# Shaping a nanobody against the protease Prp

The target was the ribosomal-processing cysteine protease Prp from an unclassified Dehalobacter, possibly a single domain of it.

Target sequence: MIKVSVSNNGFSVHGHANFKPYGEDIVCSAVSAITQSIANGLYKFCDASYASHEGLLAVYVSNPDDCCKALLFSLRYGLQQIQKEFPEYLSLTEVWDCA

Starting nanobody sequence: QVQLVESGGGLVQAGGSLRLSCAASGFTISNHDMRWYRQAPGKEREWVAAISSNGGTPYYADSVKGRFTISRDNAKNTVYLQMNSLKPEDTAVYYCNVDVFESFFDVYDYWGQGTQVTVSA

The site spanned the target's strands around Lys3, His14, Tyr60 and Glu94, a helix bearing Arg76, Gln80 and Gln83, and nearby loops. Numbering runs sequentially along each chain, rather than by an antibody scheme. All structures and binding outcomes were computed, and none was measured experimentally.

## Round 1: F105P

The prediction for F105P, in the binder's CDR3 loop, was weaker binding than the starting design. Proline removes an aromatic ring and a backbone hydrogen-bond donor, but neither design could be placed reliably on the target, so the cause remained unclear.

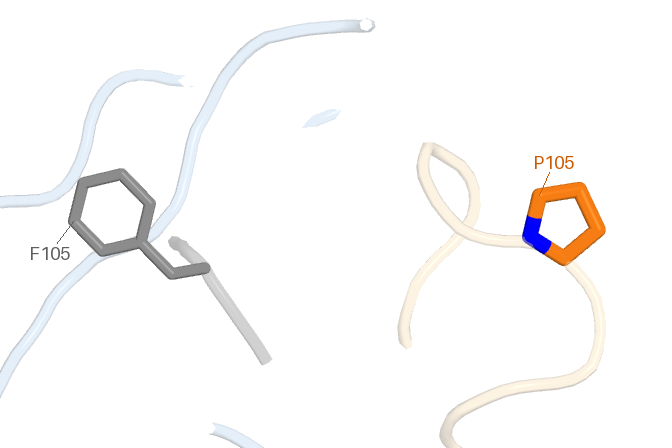
F105P, with the old binder laid onto the new pose, has the old side chain in gray and the new in orange; target residues, blue elsewhere, are too distant to draw. Throughout, dashed lines are the polar contacts of just the one model drawn; the text goes by what most predictions agree on, which may be fewer bonds.

## Round 2: S52R

On this prediction, S52R in CDR2 made binding weaker. A small side chain became long and positive, but without a dependable pose for either version, no contact could explain the loss.

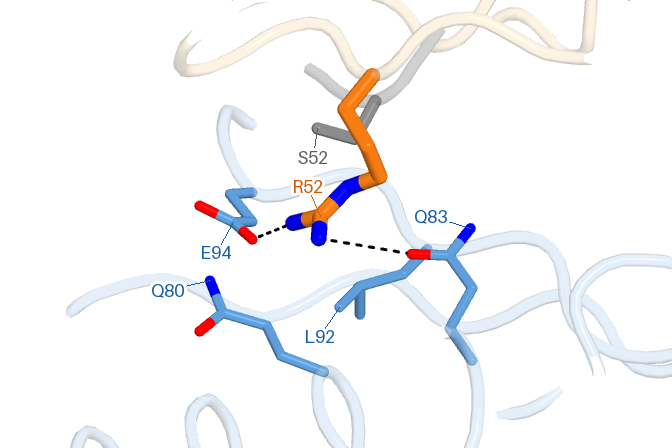
S52R with target Gln80, Gln83, Leu92 and Glu94.

## Round 3: N54F and V107D

After N54F in CDR2 and V107D in CDR3, predicted affinity was lower. The pose remained uncertain, and the effects of the added ring and added charge could not be separated. The starting design stayed the incumbent.

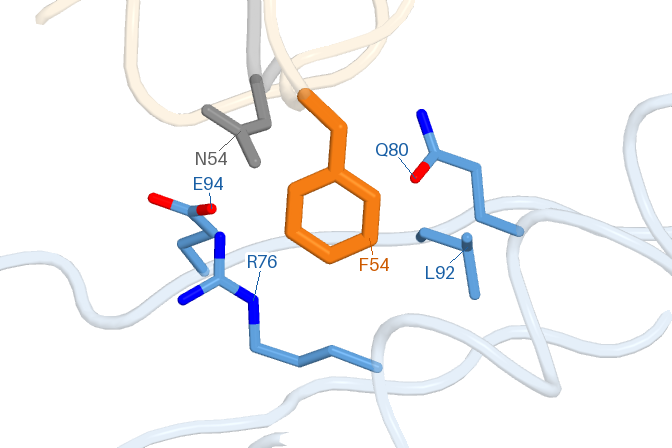
N54F with target Arg76, Gln80, Leu92 and Glu94.

## Round 4: S103N

Introducing S103N in CDR3 raised predicted binding, and the substitution was kept. The binder now had a credible pose, although its Asn103 made no consistent contact with the target. An effect on loop shape was possible, but the contacts offered no explanation.

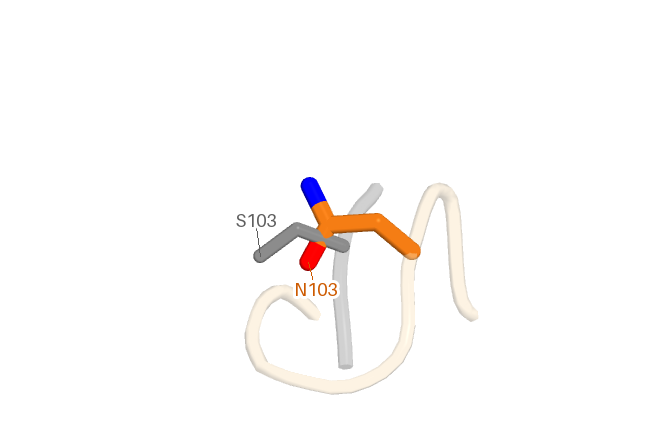
S103N, with no target residue near enough to draw.

## Round 5: F101Y

The binder carrying F101Y fell far short of the incumbent in predicted binding. Its CDR3 Phe101 had rested against target Lys3, Val4, Ser5, His14 and Thr93, and with tyrosine the pose became uncertain. This strand surface may have accommodated the extra hydroxyl poorly, since a polar group needs room and is costly to bury.

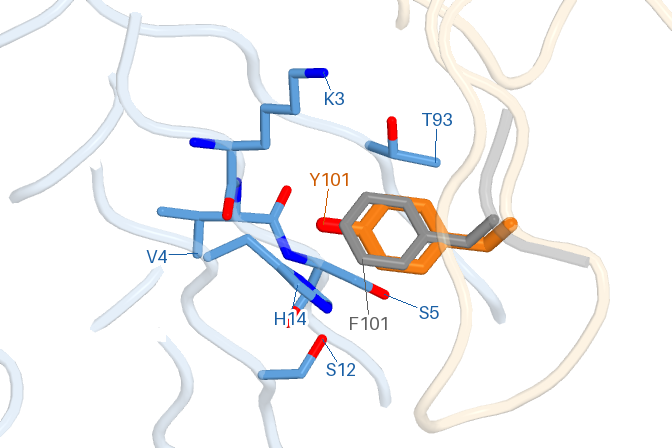
F101Y with target Lys3, Val4, Ser5, Ser12, His14 and Thr93.

## Round 6: V107T

The computed call for V107T was that binding went sharply down. Binder Val107 had packed against target Lys3 and His14, whereas the threonine variant had no reliable placement. The two side chains are similar in size, suggesting that nonpolar character mattered here.

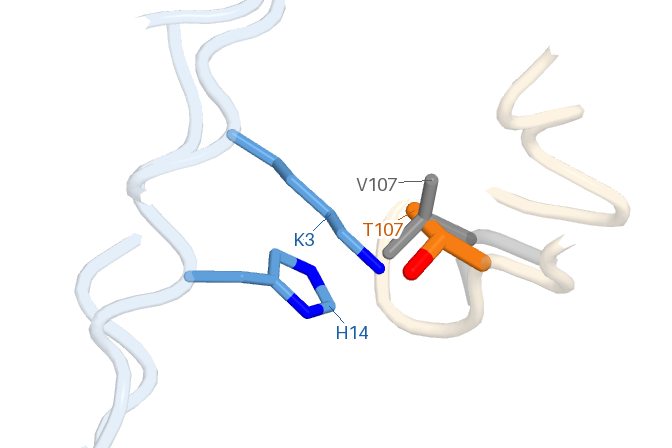
V107T with target Lys3 and His14.

## Round 7: R35T

R35T in CDR1 was predicted to make binding much weaker. Binder Arg35 had touched target Met1 and hydrogen-bonded to target Ser91. Threonine left the pose unresolved, perhaps because it lacked the reach to span that gap.

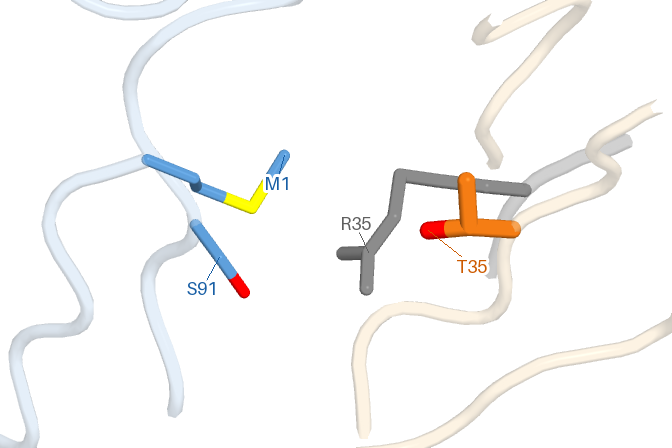
R35T with target Met1 and Ser91.

## Round 8: D33Y

After D33Y in CDR1, modelled affinity was much higher, and this design became the incumbent. Binder Asp33 had hydrogen-bonded to target Gln83 and the backbone of target Leu92. Tyrosine instead lay against target Gln83, Leu90 and Ser91 and hydrogen-bonded to the backbone of target Pro87. The ring's broader packing apparently outweighed the lost bonds, including the one between binder Arg35 and target Ser91.

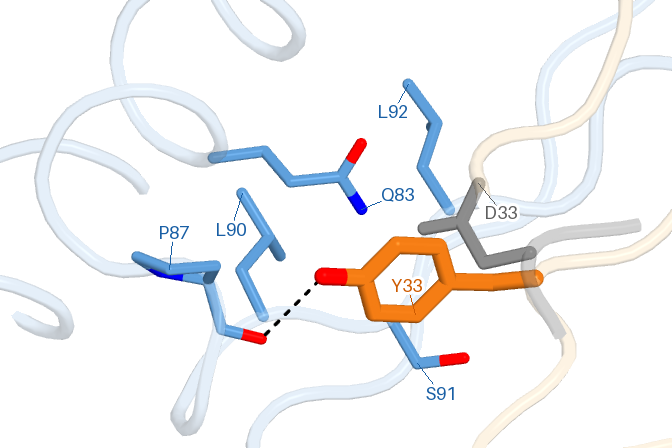
D33Y with target Gln83, Pro87, Leu90, Ser91 and Leu92.

## Round 9: N54Y

Introducing N54Y improved predicted binding, and it was carried forward. Binder Asn54 had only grazed target Arg76 and Glu94. Tyrosine packed against target Glu94 and Trp96 and hydrogen-bonded to that glutamate's backbone, as binder Asn31 now did too. The larger side chain probably helped seat both loops against this strand.

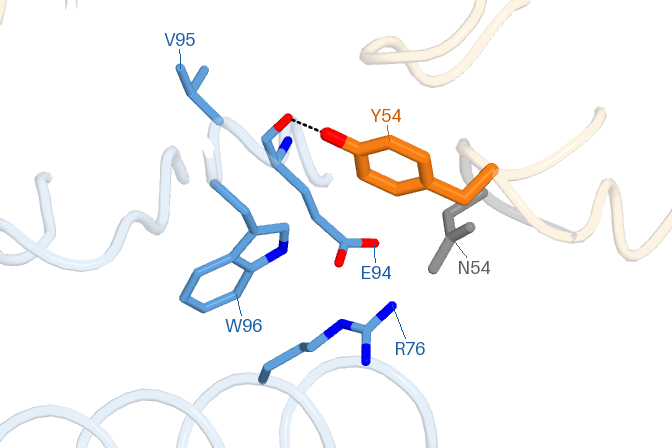
N54Y with target Arg76, Glu94, Val95 and Trp96.

## Round 10: V107D

The binder carrying V107D greatly underperformed the incumbent in computed binding. Yet the aspartate formed a salt bridge with target Lys3 and a hydrogen bond to target His14, the residues valine had packed against. As with threonine, the cost of stripping water from a polar group may have exceeded what its bonds repaid.

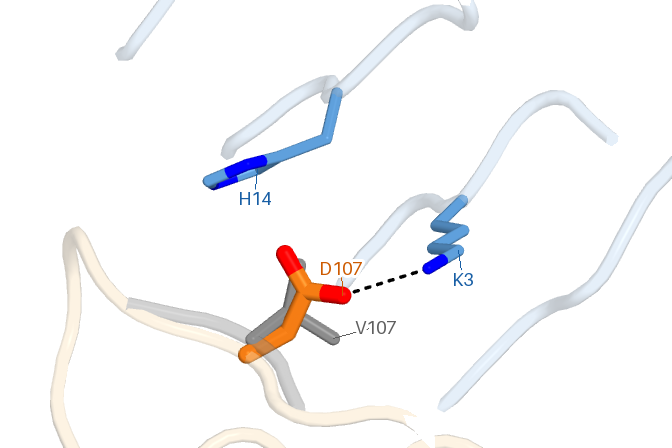
V107D with target Lys3 and His14.

## Round 11: F105I

For F105I, predicted binding was about flat, so the incumbent stayed. Binder Phe105 had contacted target Ala51, Leu56 and Ala58, with a backbone hydrogen bond to target His14. Isoleucine retained only the Leu56 contact, suggesting that the ring was dispensable.

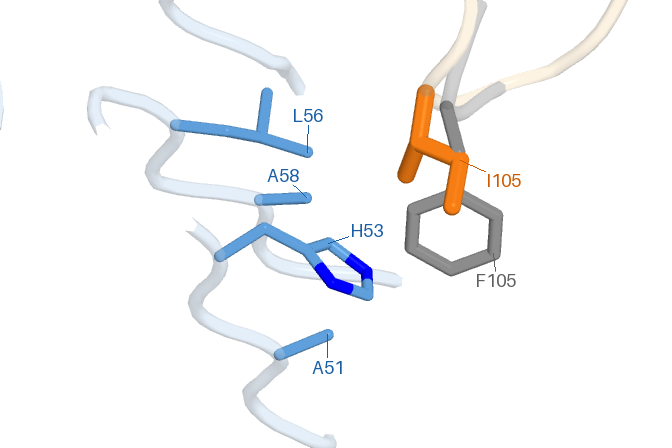
F105I with target Ala51, His53, Leu56 and Ala58.

## Round 12: Y33H

On this prediction, Y33H made binding far weaker, and no trustworthy pose remained. Histidine is aromatic but shorter and more polar than tyrosine. It probably could not both cover target Leu90 and reach the backbone of target Pro87.

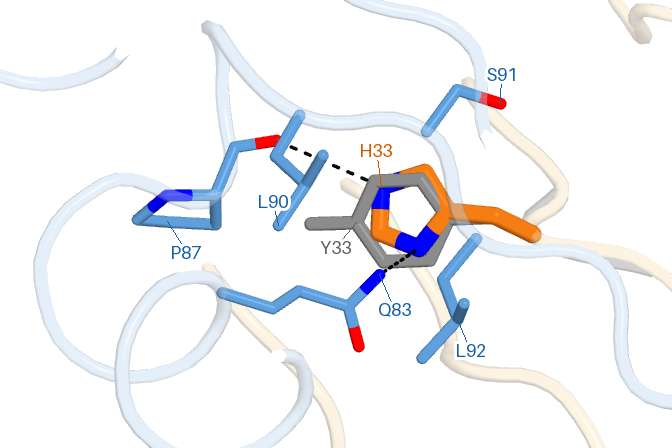
Y33H with target Gln83, Pro87, Leu90, Ser91 and Leu92.

## Round 13: Y54E, F101Y and F104R

After Y54E, F101Y and F104R together, expected affinity was lower. Binder Glu54 hydrogen-bonded to target Gln80 but brought a like charge near target Glu94, whose backbone lost its bonds to binder positions 54 and 31. Binder Tyr101 hydrogen-bonded to target His14 and the backbone of target Lys3. In CDR3, Arg104 gave up phenylalanine's contacts with target Gly10, Phe11 and Val59 while reaching target Trp96. Repulsion and lost packing were plausible causes, but no single substitution could be blamed.

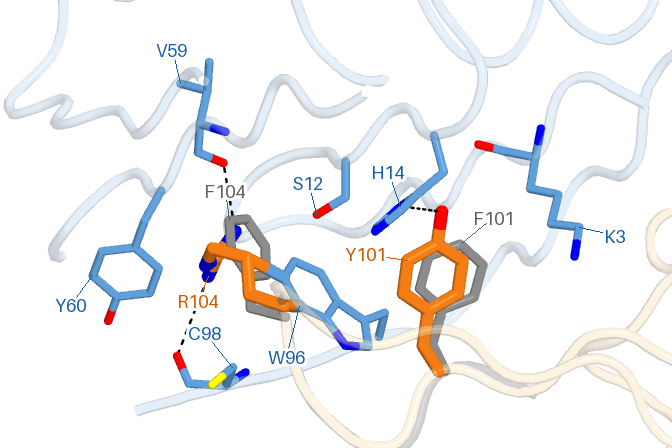
F104R and F101Y with target residues including Lys3, Ser12, His14, Tyr60 and Trp96.

## Round 14: F104L and F105E

Introducing F104L and F105E raised modelled binding, and both were kept. Binder Leu104 covered less of the target than phenylalanine had, touching Phe11, Ser12 and Tyr60, but its backbone bonded to target His14 as well as Ser12. Binder Glu105 lost its own backbone bond to target His14, stayed against target Leu56 and hydrogen-bonded to target Tyr60. The pair may have fitted the loop better along the strands, though their separate contributions were unknown.

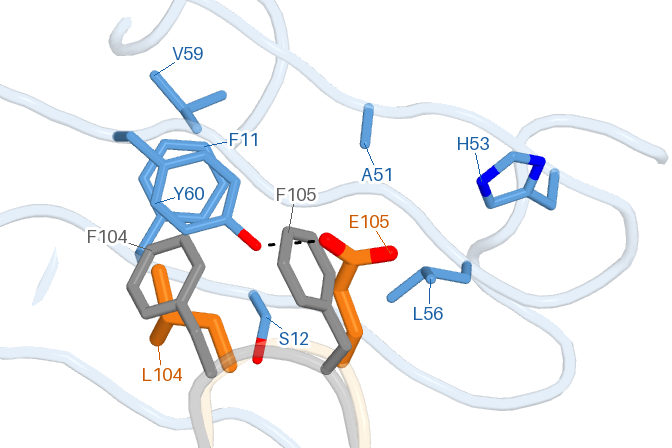
F104L and F105E with target residues including Phe11, Ser12, His53, Leu56 and Tyr60.

## Round 15: S53A

The binder carrying S53A in CDR2 roughly matched the incumbent in predicted binding and was not adopted. A hydrogen bond to target Glu94 gave way to simple packing on that residue, so the serine hydroxyl seemed to add little.

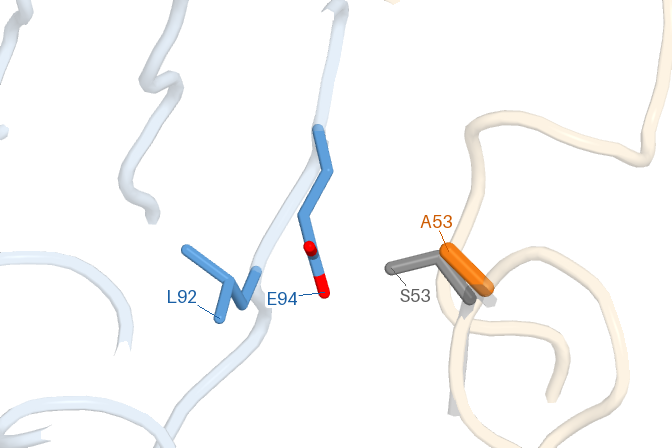
S53A with target Leu92 and Glu94.

## Round 16: L104R

The computed call for L104R was that binding went down. Arginine preserved leucine's contacts, added packing against target Gly10 and Ala58, and hydrogen-bonded to the backbone of target Asn9. Contacts alone did not explain the decline; confining a flexible, charged side chain may have been costly.

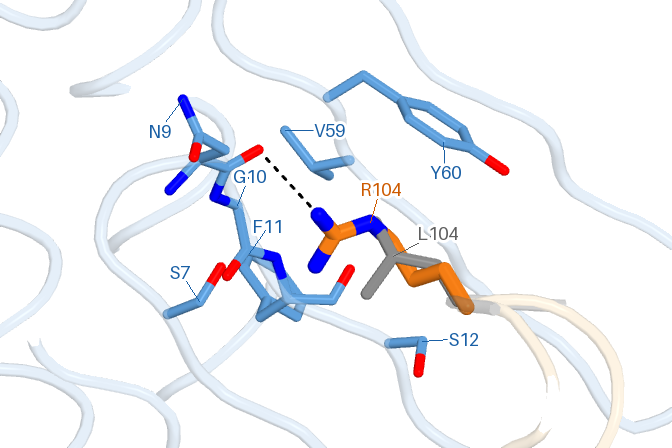
L104R with target residues including Asn9, Gly10, Phe11, Ser12 and Tyr60.

## Round 17: F101I

F101I was predicted to weaken binding. Of the target patch that phenylalanine had covered, isoleucine touched only Ser5, and a new contact between binder Leu104 and target Gly10 did not compensate. Together with the tyrosine result, this suggested a preference for a broad, nonpolar ring.

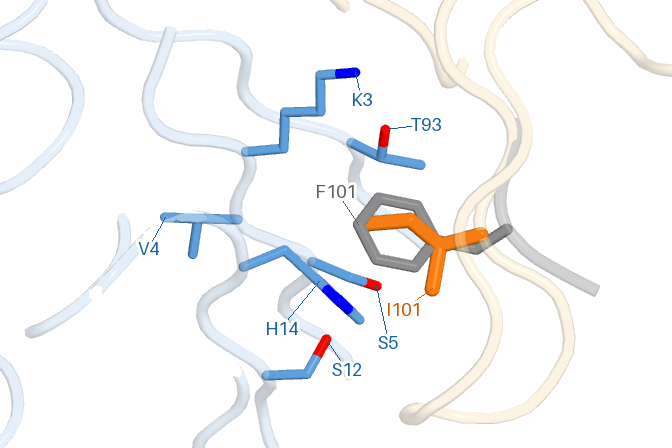
F101I with target Lys3, Val4, Ser5, Ser12, His14 and Thr93.

## Round 18: S30R, S53A and G55D

After S30R, S53A and G55D, predicted affinity was higher, and all three were kept. Where binder Gly55 in CDR2 had made no lasting contact, aspartate formed a salt bridge with target Arg76 and a hydrogen bond to target Gln80. Binder Ala53, about neutral alone, again rested on target Glu94, while position 30 in CDR1 had no steady partner before or after. The new helix contacts were the likeliest explanation, but G55D was never separated from S30R.

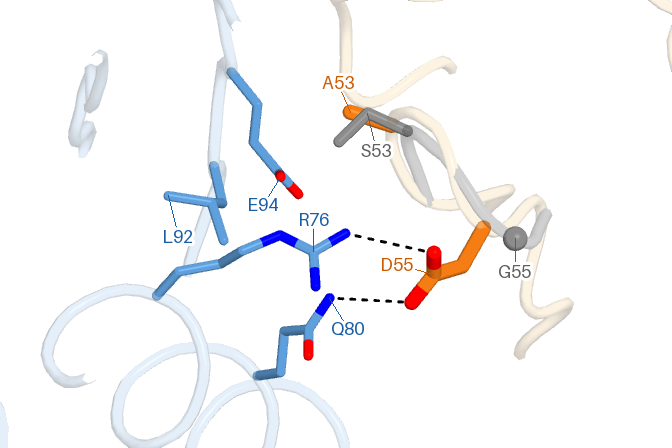
S53A and G55D with target Arg76, Gln80, Leu92 and Glu94.

## What the target wanted

The best design came from round 18 and carried S30R, D33Y, S53A, N54Y, G55D, S103N, F104L and F105E. It had a confidently modelled interface and far better predicted binding than the start.

Final sequence: QVQLVESGGGLVQAGGSLRLSCAASGFTIRNHYMRWYRQAPGKEREWVAAISAYDGTPYYADSVKGRFTISRDNAKNTVYLQMNSLKPEDTAVYYCNVDVFENLEDVYDYWGQGTQVTVSA

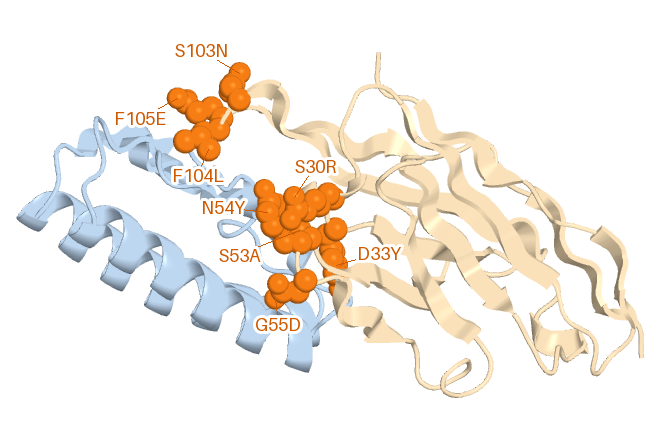
The final complex, with the target pale blue, the binder pale orange and side chains that differ from the start as orange spheres.

The predictions favored nonpolar packing against target Lys3 and His14, supplied by binder Phe101 and Val107, beside a salt bridge from binder Asp99 to that lysine. They also favored the long Arg35 and tyrosines at binder positions 33 and 54, where rings combined packing with hydrogen bonds to the target backbone. Binder Asn103 helped without a steady contact. Binder Leu104, Glu105 and Asp55, the last facing target Arg76, were supported only in combinations, and positions 53 and 105 tolerated some change.

On the binder, the predictions argued against polar replacements at 107, tyrosine or isoleucine at 101, histidine at 33, threonine at 35 and arginine at 104. Proline at 105 and arginine at 52 also fared poorly in the starting design. New hydrogen bonds and salt bridges were no guarantee of better predicted binding, especially where they replaced a well-packed nonpolar side chain.